The target was a glutathione transferase from a tetrapod, possibly a single domain of the protein. Its binding site combined helices and loops, with a hydrophobic patch of leucine, isoleucine and proline lying among polar and charged residues.

Target sequence: MAEKPMLHYLNARGRMESTRWLLAPAGVEFEEIYLKSAEDLDKLRNDGSLMFQQVPMVEIDGMKLVQTRAILNYIASKYNLYGKDIKERALIDMYTEGIADLGEMILLLPICPPEEKDAKIALIKEKTKNRYFSAFEKVSETELSLEASRKIVAGHSWGH

Starting design, a 92-residue minibinder: GKKRRKKLKKKLKRIVKKIRKMPPKSPKARRAYKLLQKIVLKLGGNFVDQLSELLQGDDEDQDDVYDFVAAQFEGNEEYLDLLEKVVDALEN

Here is the predicted structure of the unmutated complex.
């Protein structure tokens, strides 16, 4: 009877997308609580569930975690997706920080100038392919470590 | 409170309507969208899909979406004021 993680966010990709991407491959069942209105947000704010008055928020292990990076790091650590040791974790952190600009590009894509959207998508794909695969293959020594690192980096780049 | 959110909502509706009237390929539209992106990023990006929906949709059926986006500007009204000034200047 383990409680499922409960994801509180809009029915949208945004800041919660990285958490969804991490939980699904880990085989973790989760429940989504969609905020549909300003009243829904106000309710969470008023009952003290939002430390900084913003979603995303994840209910997990008796906690109400906020801030995308904190949520992602907790889940990755809990499910052993944050490197097999401190060295691999440091490499994951380096990659995550090194592609932060790609994360911003992805986040902002829905409000990209309409004329530029297809070109921006192509640019994102090309930079992801070149930076992600090249750097990742150069430093990873195990297939399992490589796979886990790819998932964390992808998650962090979308969550910022 | 509610009075302030109502004012933000009204201002947001004006801004969205003006941006939607700009030709999509114009330098004016490009500048407006670029400022939107900067503001959304500074506010955490929680409402980007809703804002996109407003920019593409019909105002008459989106009142609850306007309420939600307006709530994101509470405590950060200077960004909406800046956007209004820039959009007004670009239109004229």
């Amino acid at each position: 009877m383990a409680e499922k993680p409960m994801l509180h966010y809009l029915n949208a990709r945004g800041r919660m997308e990285s958490t969804r991407w991490l939980l699904a491959p880990a085989g973790v069942e989760f429940e989504e609580i969609y905020l549909k209105s300003a009243e829904d947000l106000d309710k969470l704010r008023n009952d003290g569930s939002l430390m900084f008055q913003q979603v995303p928020m994840v209910e997990i292990d008796g906690m109400k975690l906020v801030q995308t990076r904190a949520i992602l790091n907790y889940i990755a650590s809990k499910y052993n997706l944050y490197g097999k040791d401190i060295k691999e974790r440091a490499l994951i952190d380096m990659y995550t920080e090194g592609i932060a600009d790609l994360g911003e590009m992805i986040l902002l894509l829905p409000i990209c100038p309409p004329e530029e959207k297809d070109a921006k998508i192509a640019l994102i794909k090309e930079k992801t392919k070149n930076r992600y695969f090249s750097a990742f293959e150069k430093v990873s020594e195990t297939e399992l470590s490589l796979e886990a690192s790819r998932k964390i980096v992808a998650g962090h780049s979308w969550g910022h | 409170g509610k009075k302030r959110r109502k004012k933000l909502k009204k201002k947001l509706k004006r801004i969205v309507k003006k941006i939607r009237k700009m030709p999509p390929k114009s330098p004016k539209a490009r500048r407006a969208y670029k400022l939107l992106q900067k503001i959304v990023l500074k506010l955490g990006g929680n409402f980007v899909d809703q804002l996109s929906e407003l920019l593409q949709g019909d105002d008459e059926d989106q009142d609850d979406v306007y309420d939600f986006v307006a709530a994101q500007f509470e405590g950060n009204e200077e960004y909406l004021d800046l956007l209004e000034k820039v959009v007004d200047a670009l239109e004229n």

All structures and outcomes were computed, and none was measured by experiment. Each trial made substitutions in the best binder so far, called the parent sequence.

The first trial combined Gln37Leu and Val48Pro, and the predicted outcome against the parent sequence was a large loss. In the binder's second helix, Gln37 had hydrogen-bonded to the backbone of target Leu108 while resting against Leu108 and Ile111. Val48, in the third helix, had touched target Pro110 and Ile111. The variant could not be placed reliably. Leucine cannot make that side-chain hydrogen bond, but either substitution could have been responsible.

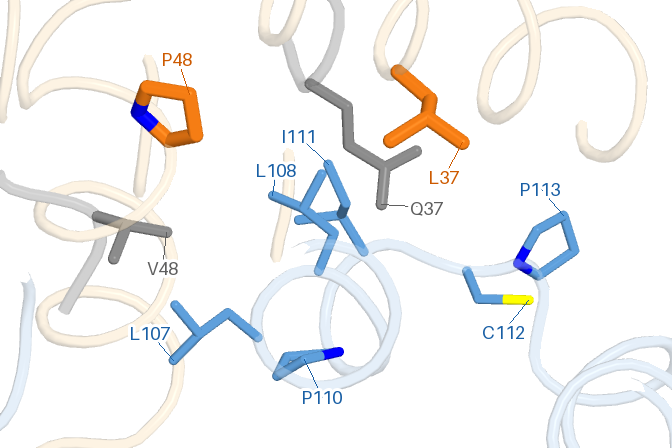
Gln37Leu and Val48Pro near target Leu108, Pro110 and Ile111, with old side chains gray, new ones orange and target residues blue. These views use one predicted model apiece and draw its polar contacts as dashes; only those that persist from model to model count as bonds in the text.

With Tyr33Met and Leu55Phe, predicted binding deteriorated sharply. The ring of binder Tyr33 had covered target Ile111, Pro113 and Pro114, whereas Leu55 only grazed Ile111. No dependable complex emerged. Aromatic rings stack well against proline, so losing the tyrosine was a plausible cause, though not an isolated one.

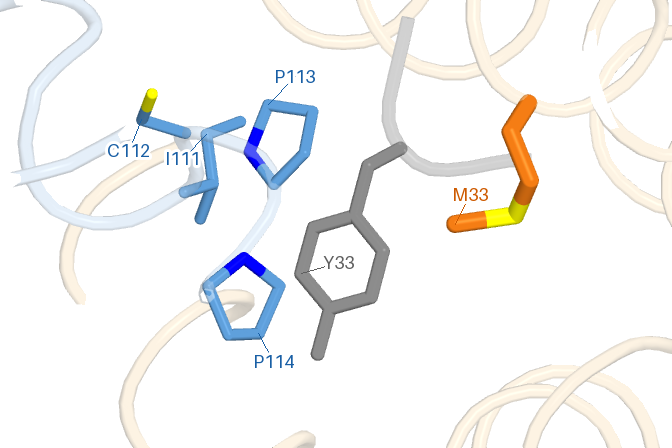
Tyr33Met, laid onto the earlier design's pose, beside target Ile111, Pro113 and Pro114.

Modelling suggested that Leu41Thr alone greatly loosened binding. Leu41, in the binder's second helix, had leaned against target Glu104. Threonine is shorter and more polar, but the variant's position was too uncertain to show what it did there.

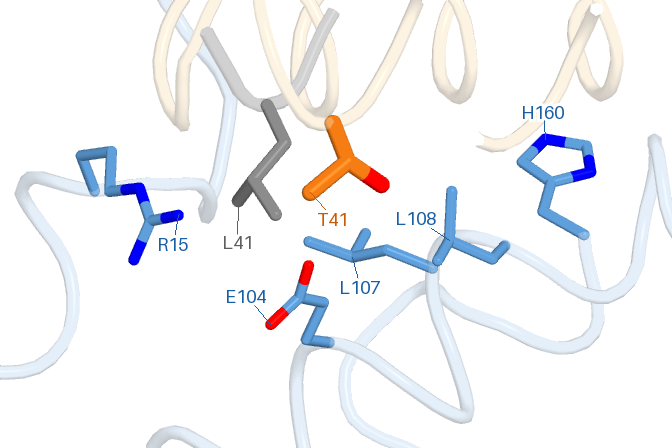
Leu41Thr with target Arg15, Glu104, Leu107 and Leu108.

Gly44Gln was expected to come out ahead of the parent sequence. Gly44, in the loop after the binder's second helix, had offered only a backbone hydrogen bond to target Arg15. Glutamine kept that bond, lay against Arg15 and hydrogen-bonded to target Gln67, which probably outweighed a lost contact between binder Phe68 and target Leu41. Gln44 was carried forward.

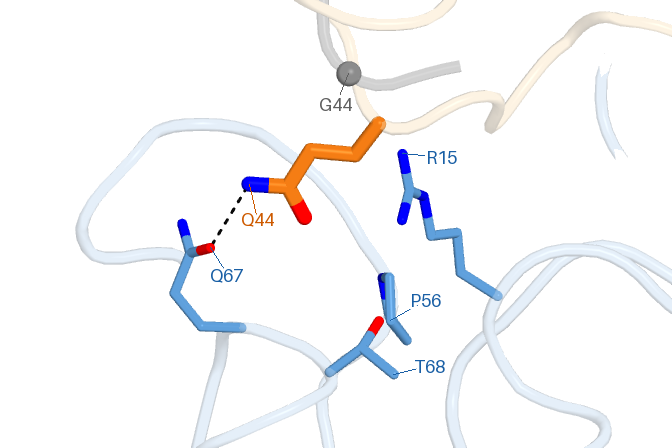
Gly44Gln with target Arg15, Pro56 and Gln67.

With Arg5His and Val40Asp, predicted binding weakened greatly. Arg5, in the binder's first helix, had formed a salt bridge with target Asp42, and Val40 had nestled against target Leu108 and Ile111. The model found no trustworthy arrangement. Burying aspartate against hydrophobic side chains is usually costly, although losing the salt bridge may also have mattered.

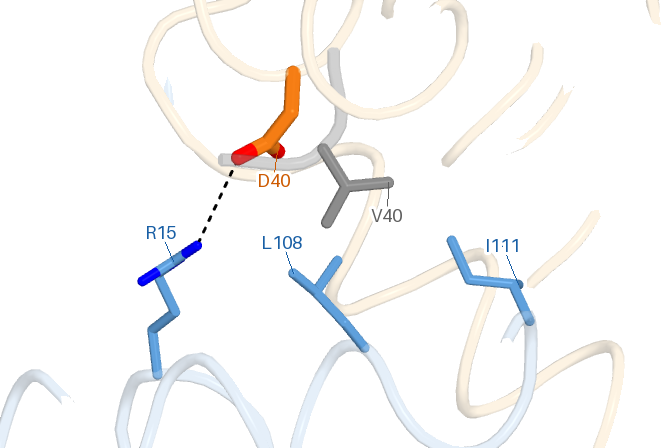
Val40Asp with target Arg15, Leu108 and Ile111.

With Gln37Ile and Asn46Val, the binder's modelled hold loosened markedly. Binder Gln37 had hydrogen-bonded to the backbones of target Leu108 and Ile111, and the loop residue Asn46 to target Gln54 and the backbone of Val55. Neither new side chain could make such bonds, a possible reason why the variant had no reliable placement.

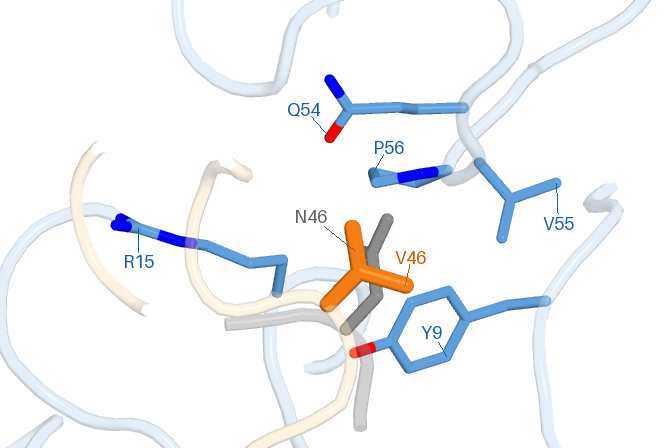
Asn46Val with target Tyr9, Gln54 and Val55.

For Gln44Arg with Val48Pro, the predicted outcome was a gain. Arg44 kept the hydrogen bond to target Gln67 and lay against it, while binder Gly45 took over the backbone bond to target Arg15. Pro48 retained valine's contacts with target Pro110 and Ile111 and added Leu107. Binder Asn46 traded its bond to target Gln54 for one to Tyr9. Proline often suits the start of a helix, and its acceptance here cast suspicion on Gln37Leu in the first trial. Both substitutions were kept, with the credit undivided.

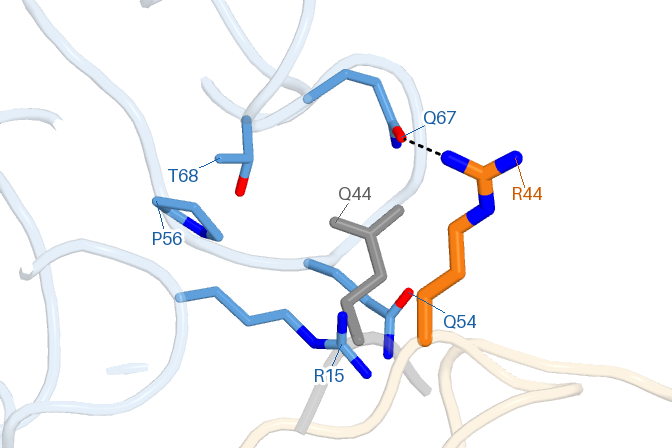
Gln44Arg with target Arg15, Gln54 and Gln67.

Leu55Trp made computed binding deteriorate steeply. Like leucine, tryptophan in the binder's third helix only brushed target Ile111. Elsewhere, binder Lys34 lost its contact with target Pro113 and its salt bridge to Glu116, and Arg44 no longer rested on target Gln67. The added bulk apparently disturbed the fit without gaining anything.

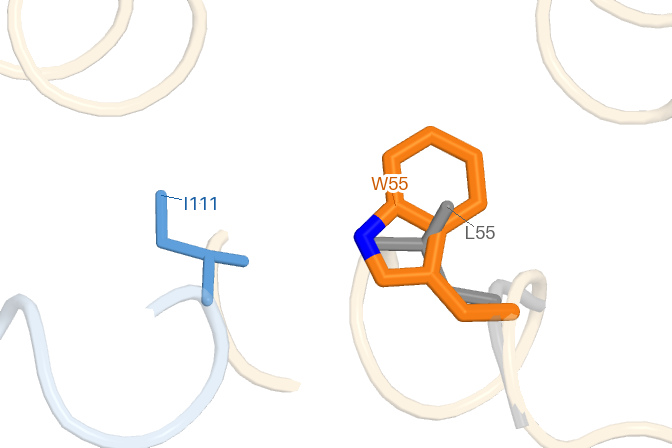
Leu55Trp beside target Ile111.

The modelled complex suggested that Pro24Tyr with Ser52Leu loosened binding considerably. Pro24, in a binder loop, had scarcely reached target Glu115, whereas tyrosine met Pro113 and Pro114. Leu52 still touched target Pro110 but lacked serine's hydrogen bond to its backbone. The binder shifted, and despite some new contacts, its Tyr33 left target Pro114 and its Lys34 left Pro113 and Glu116. The tyrosine may have competed with those residues for the same prolines.

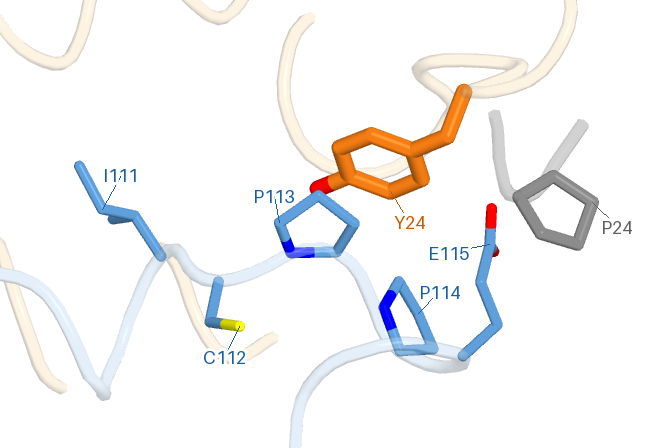
Pro24Tyr, with the old binder laid onto the new pose, beside target Pro113, Pro114 and Glu115.

Leu41Thr with Gln56Asn was expected to finish ahead of the parent sequence. Binder Leu41 had touched target Glu104 and Leu108. Threonine gave up Leu108 but hydrogen-bonded to Glu104, and binder Arg44 gained a backbone bond to target Arg15. Gln56 had only skimmed target Pro110, and Asn56 made no lasting contact. Since Leu41Thr had fared badly alone, its value probably depended on the substitutions made since or on Asn56. Both were carried forward.

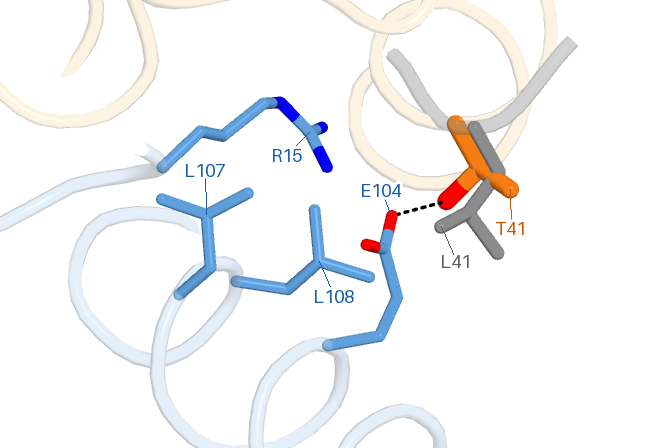
Leu41Thr with target Arg15, Glu104 and Leu108.

With Gln37Phe and Phe68Trp, predicted binding fell heavily. Phe68, in the binder's fourth helix, had sat against target Leu10 and Ser37, and binder Gln37 had supplied its hydrogen bond to the target's Leu108 backbone. The variant could not be positioned with confidence, so the missing bond and crowding by the larger rings both remained possible explanations.

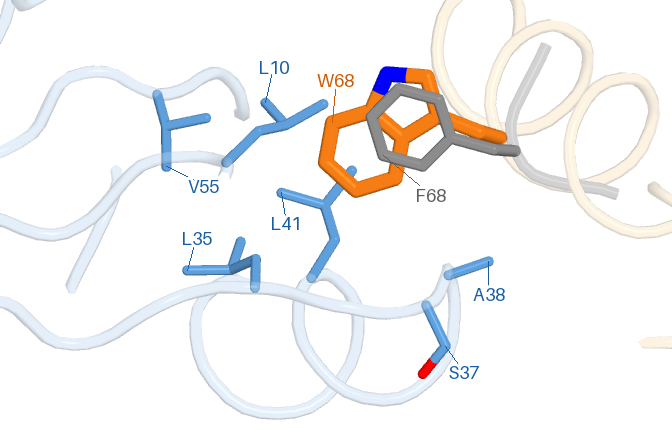
Phe68Trp with target Leu10, Ser37 and Leu41.

With Arg44Lys and Gln72Leu, the predicted hold on the target loosened. Lys44 kept the backbone bond to target Arg15 but lost the one to Gln67, suggesting that positive charge alone was not enough. In the binder's fourth helix, Leu72 exchanged glutamine's hydrogen bond to target Gln54 for contact with target Leu41. Binder Asn46 also lost its bond to target Tyr9. New packing elsewhere apparently did not repay these polar losses.

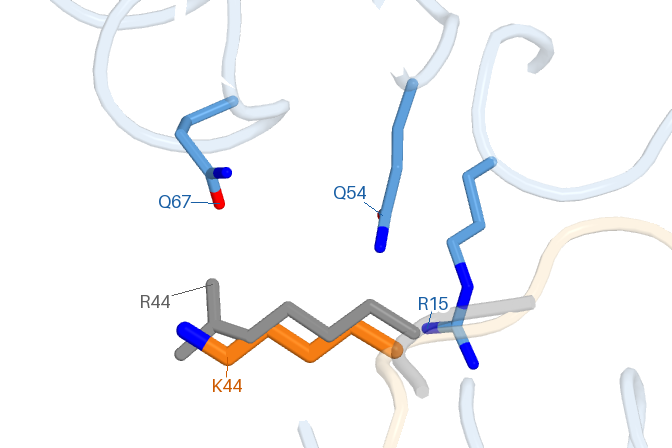
Arg44Lys with target Arg15, Gln54 and Gln67.

For Gly45Trp with Phe68Ser, the computed outcome was a large loss. Trp45 preserved glycine's backbone bond to target Arg15, but binder Arg44 lost its own. Ser68 gave up the ring's contacts with target Leu10 and Ser37 and hardly reached Ala38. Although binder Phe47 now met Leu10, the smaller residue at 68 or the strain of a bulky one in the loop may have cost more.

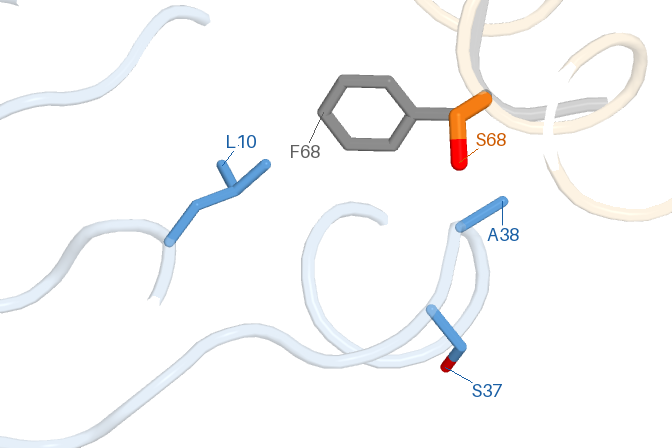
Phe68Ser with target Leu10, Ser37 and Ala38.

Tyr33Arg with Leu43Gln made predicted binding deteriorate severely. Arg33 kept tyrosine's contacts with target Pro113 and Pro114 and bonded to the Cys112 backbone, but lost Ile111, as did binder Pro48. Leu43 had been at the fringe of target Gln54, and Gln43 bonded to it through its backbone. Binder Arg44 also came close to the like charge of target Arg15. Repulsion and poorer coverage of Ile111 may have outweighed the new bonds.

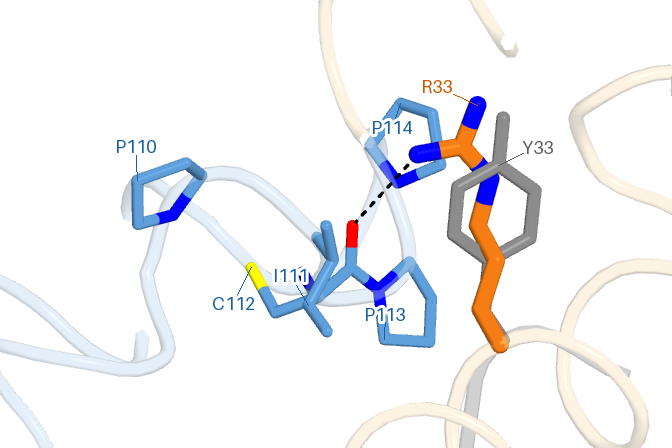
Tyr33Arg with target Ile111, Cys112, Pro113 and Pro114.

Modelling suggested that Arg30Glu with Gln37Met weakened binding drastically. Binder Arg30 had rested on target Pro113 and formed a salt bridge with Glu116, which glutamate would be expected to repel. Methionine could not reproduce Gln37's hydrogen bond to the target backbone. No credible complex was available to show the effect of either.

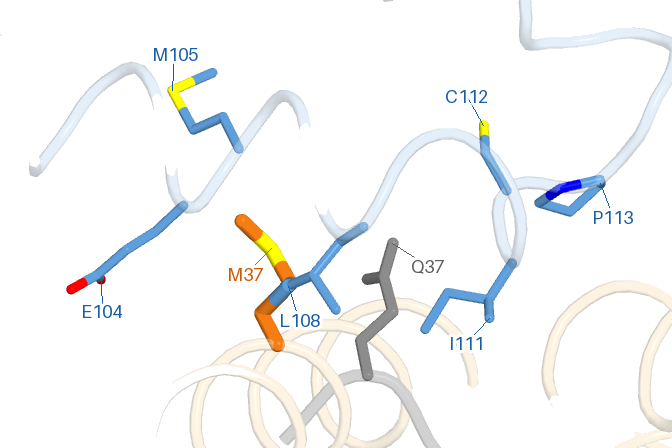
Gln37Met with target Leu108, Ile111 and Pro113.

The best design overall carried Leu41Thr, Gly44Arg, Val48Pro and Gln56Asn. It had a confidently modelled interface and was predicted to bind far better than the starting design.

Final sequence: GKKRRKKLKKKLKRIVKKIRKMPPKSPKARRAYKLLQKIVTKLRGNFPDQLSELLNGDDEDQDDVYDFVAAQFEGNEEYLDLLEKVVDALEN

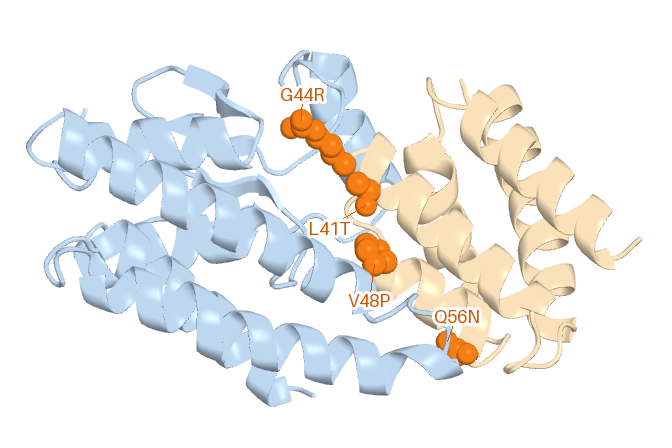
The whole final complex, with the target pale blue, the binder pale orange and side chains that differ from the start as orange spheres.

The predictions favored a binder that covered the target's stretch from Leu107 to Pro114 with an aromatic ring at position 33 and compact hydrophobic side chains at 40, 48 and 51, anchored to the target backbone by Gln37 and Ser52. Every variant lacking Gln37 fared badly, although each carried a second substitution. Binder Phe68 covered target Leu10.

Around that core, the models favored polar partners: glutamine or arginine at binder position 44 for target Gln67, the Gly45 backbone for Arg15, Asn46 for Tyr9, Gln54 and Val55, and Gln72 for Gln54. Threonine at 41 suited target Glu104, but only in the later background. Binder Arg5, Arg30 and Lys34 complemented target Asp42 and Glu116, while binder Glu74 paired with target Arg45. The predictions argued against tryptophan at 55 and, less directly, against acidic residues at 30 or 40 and trading hydrogen-bonding side chains for purely hydrophobic ones.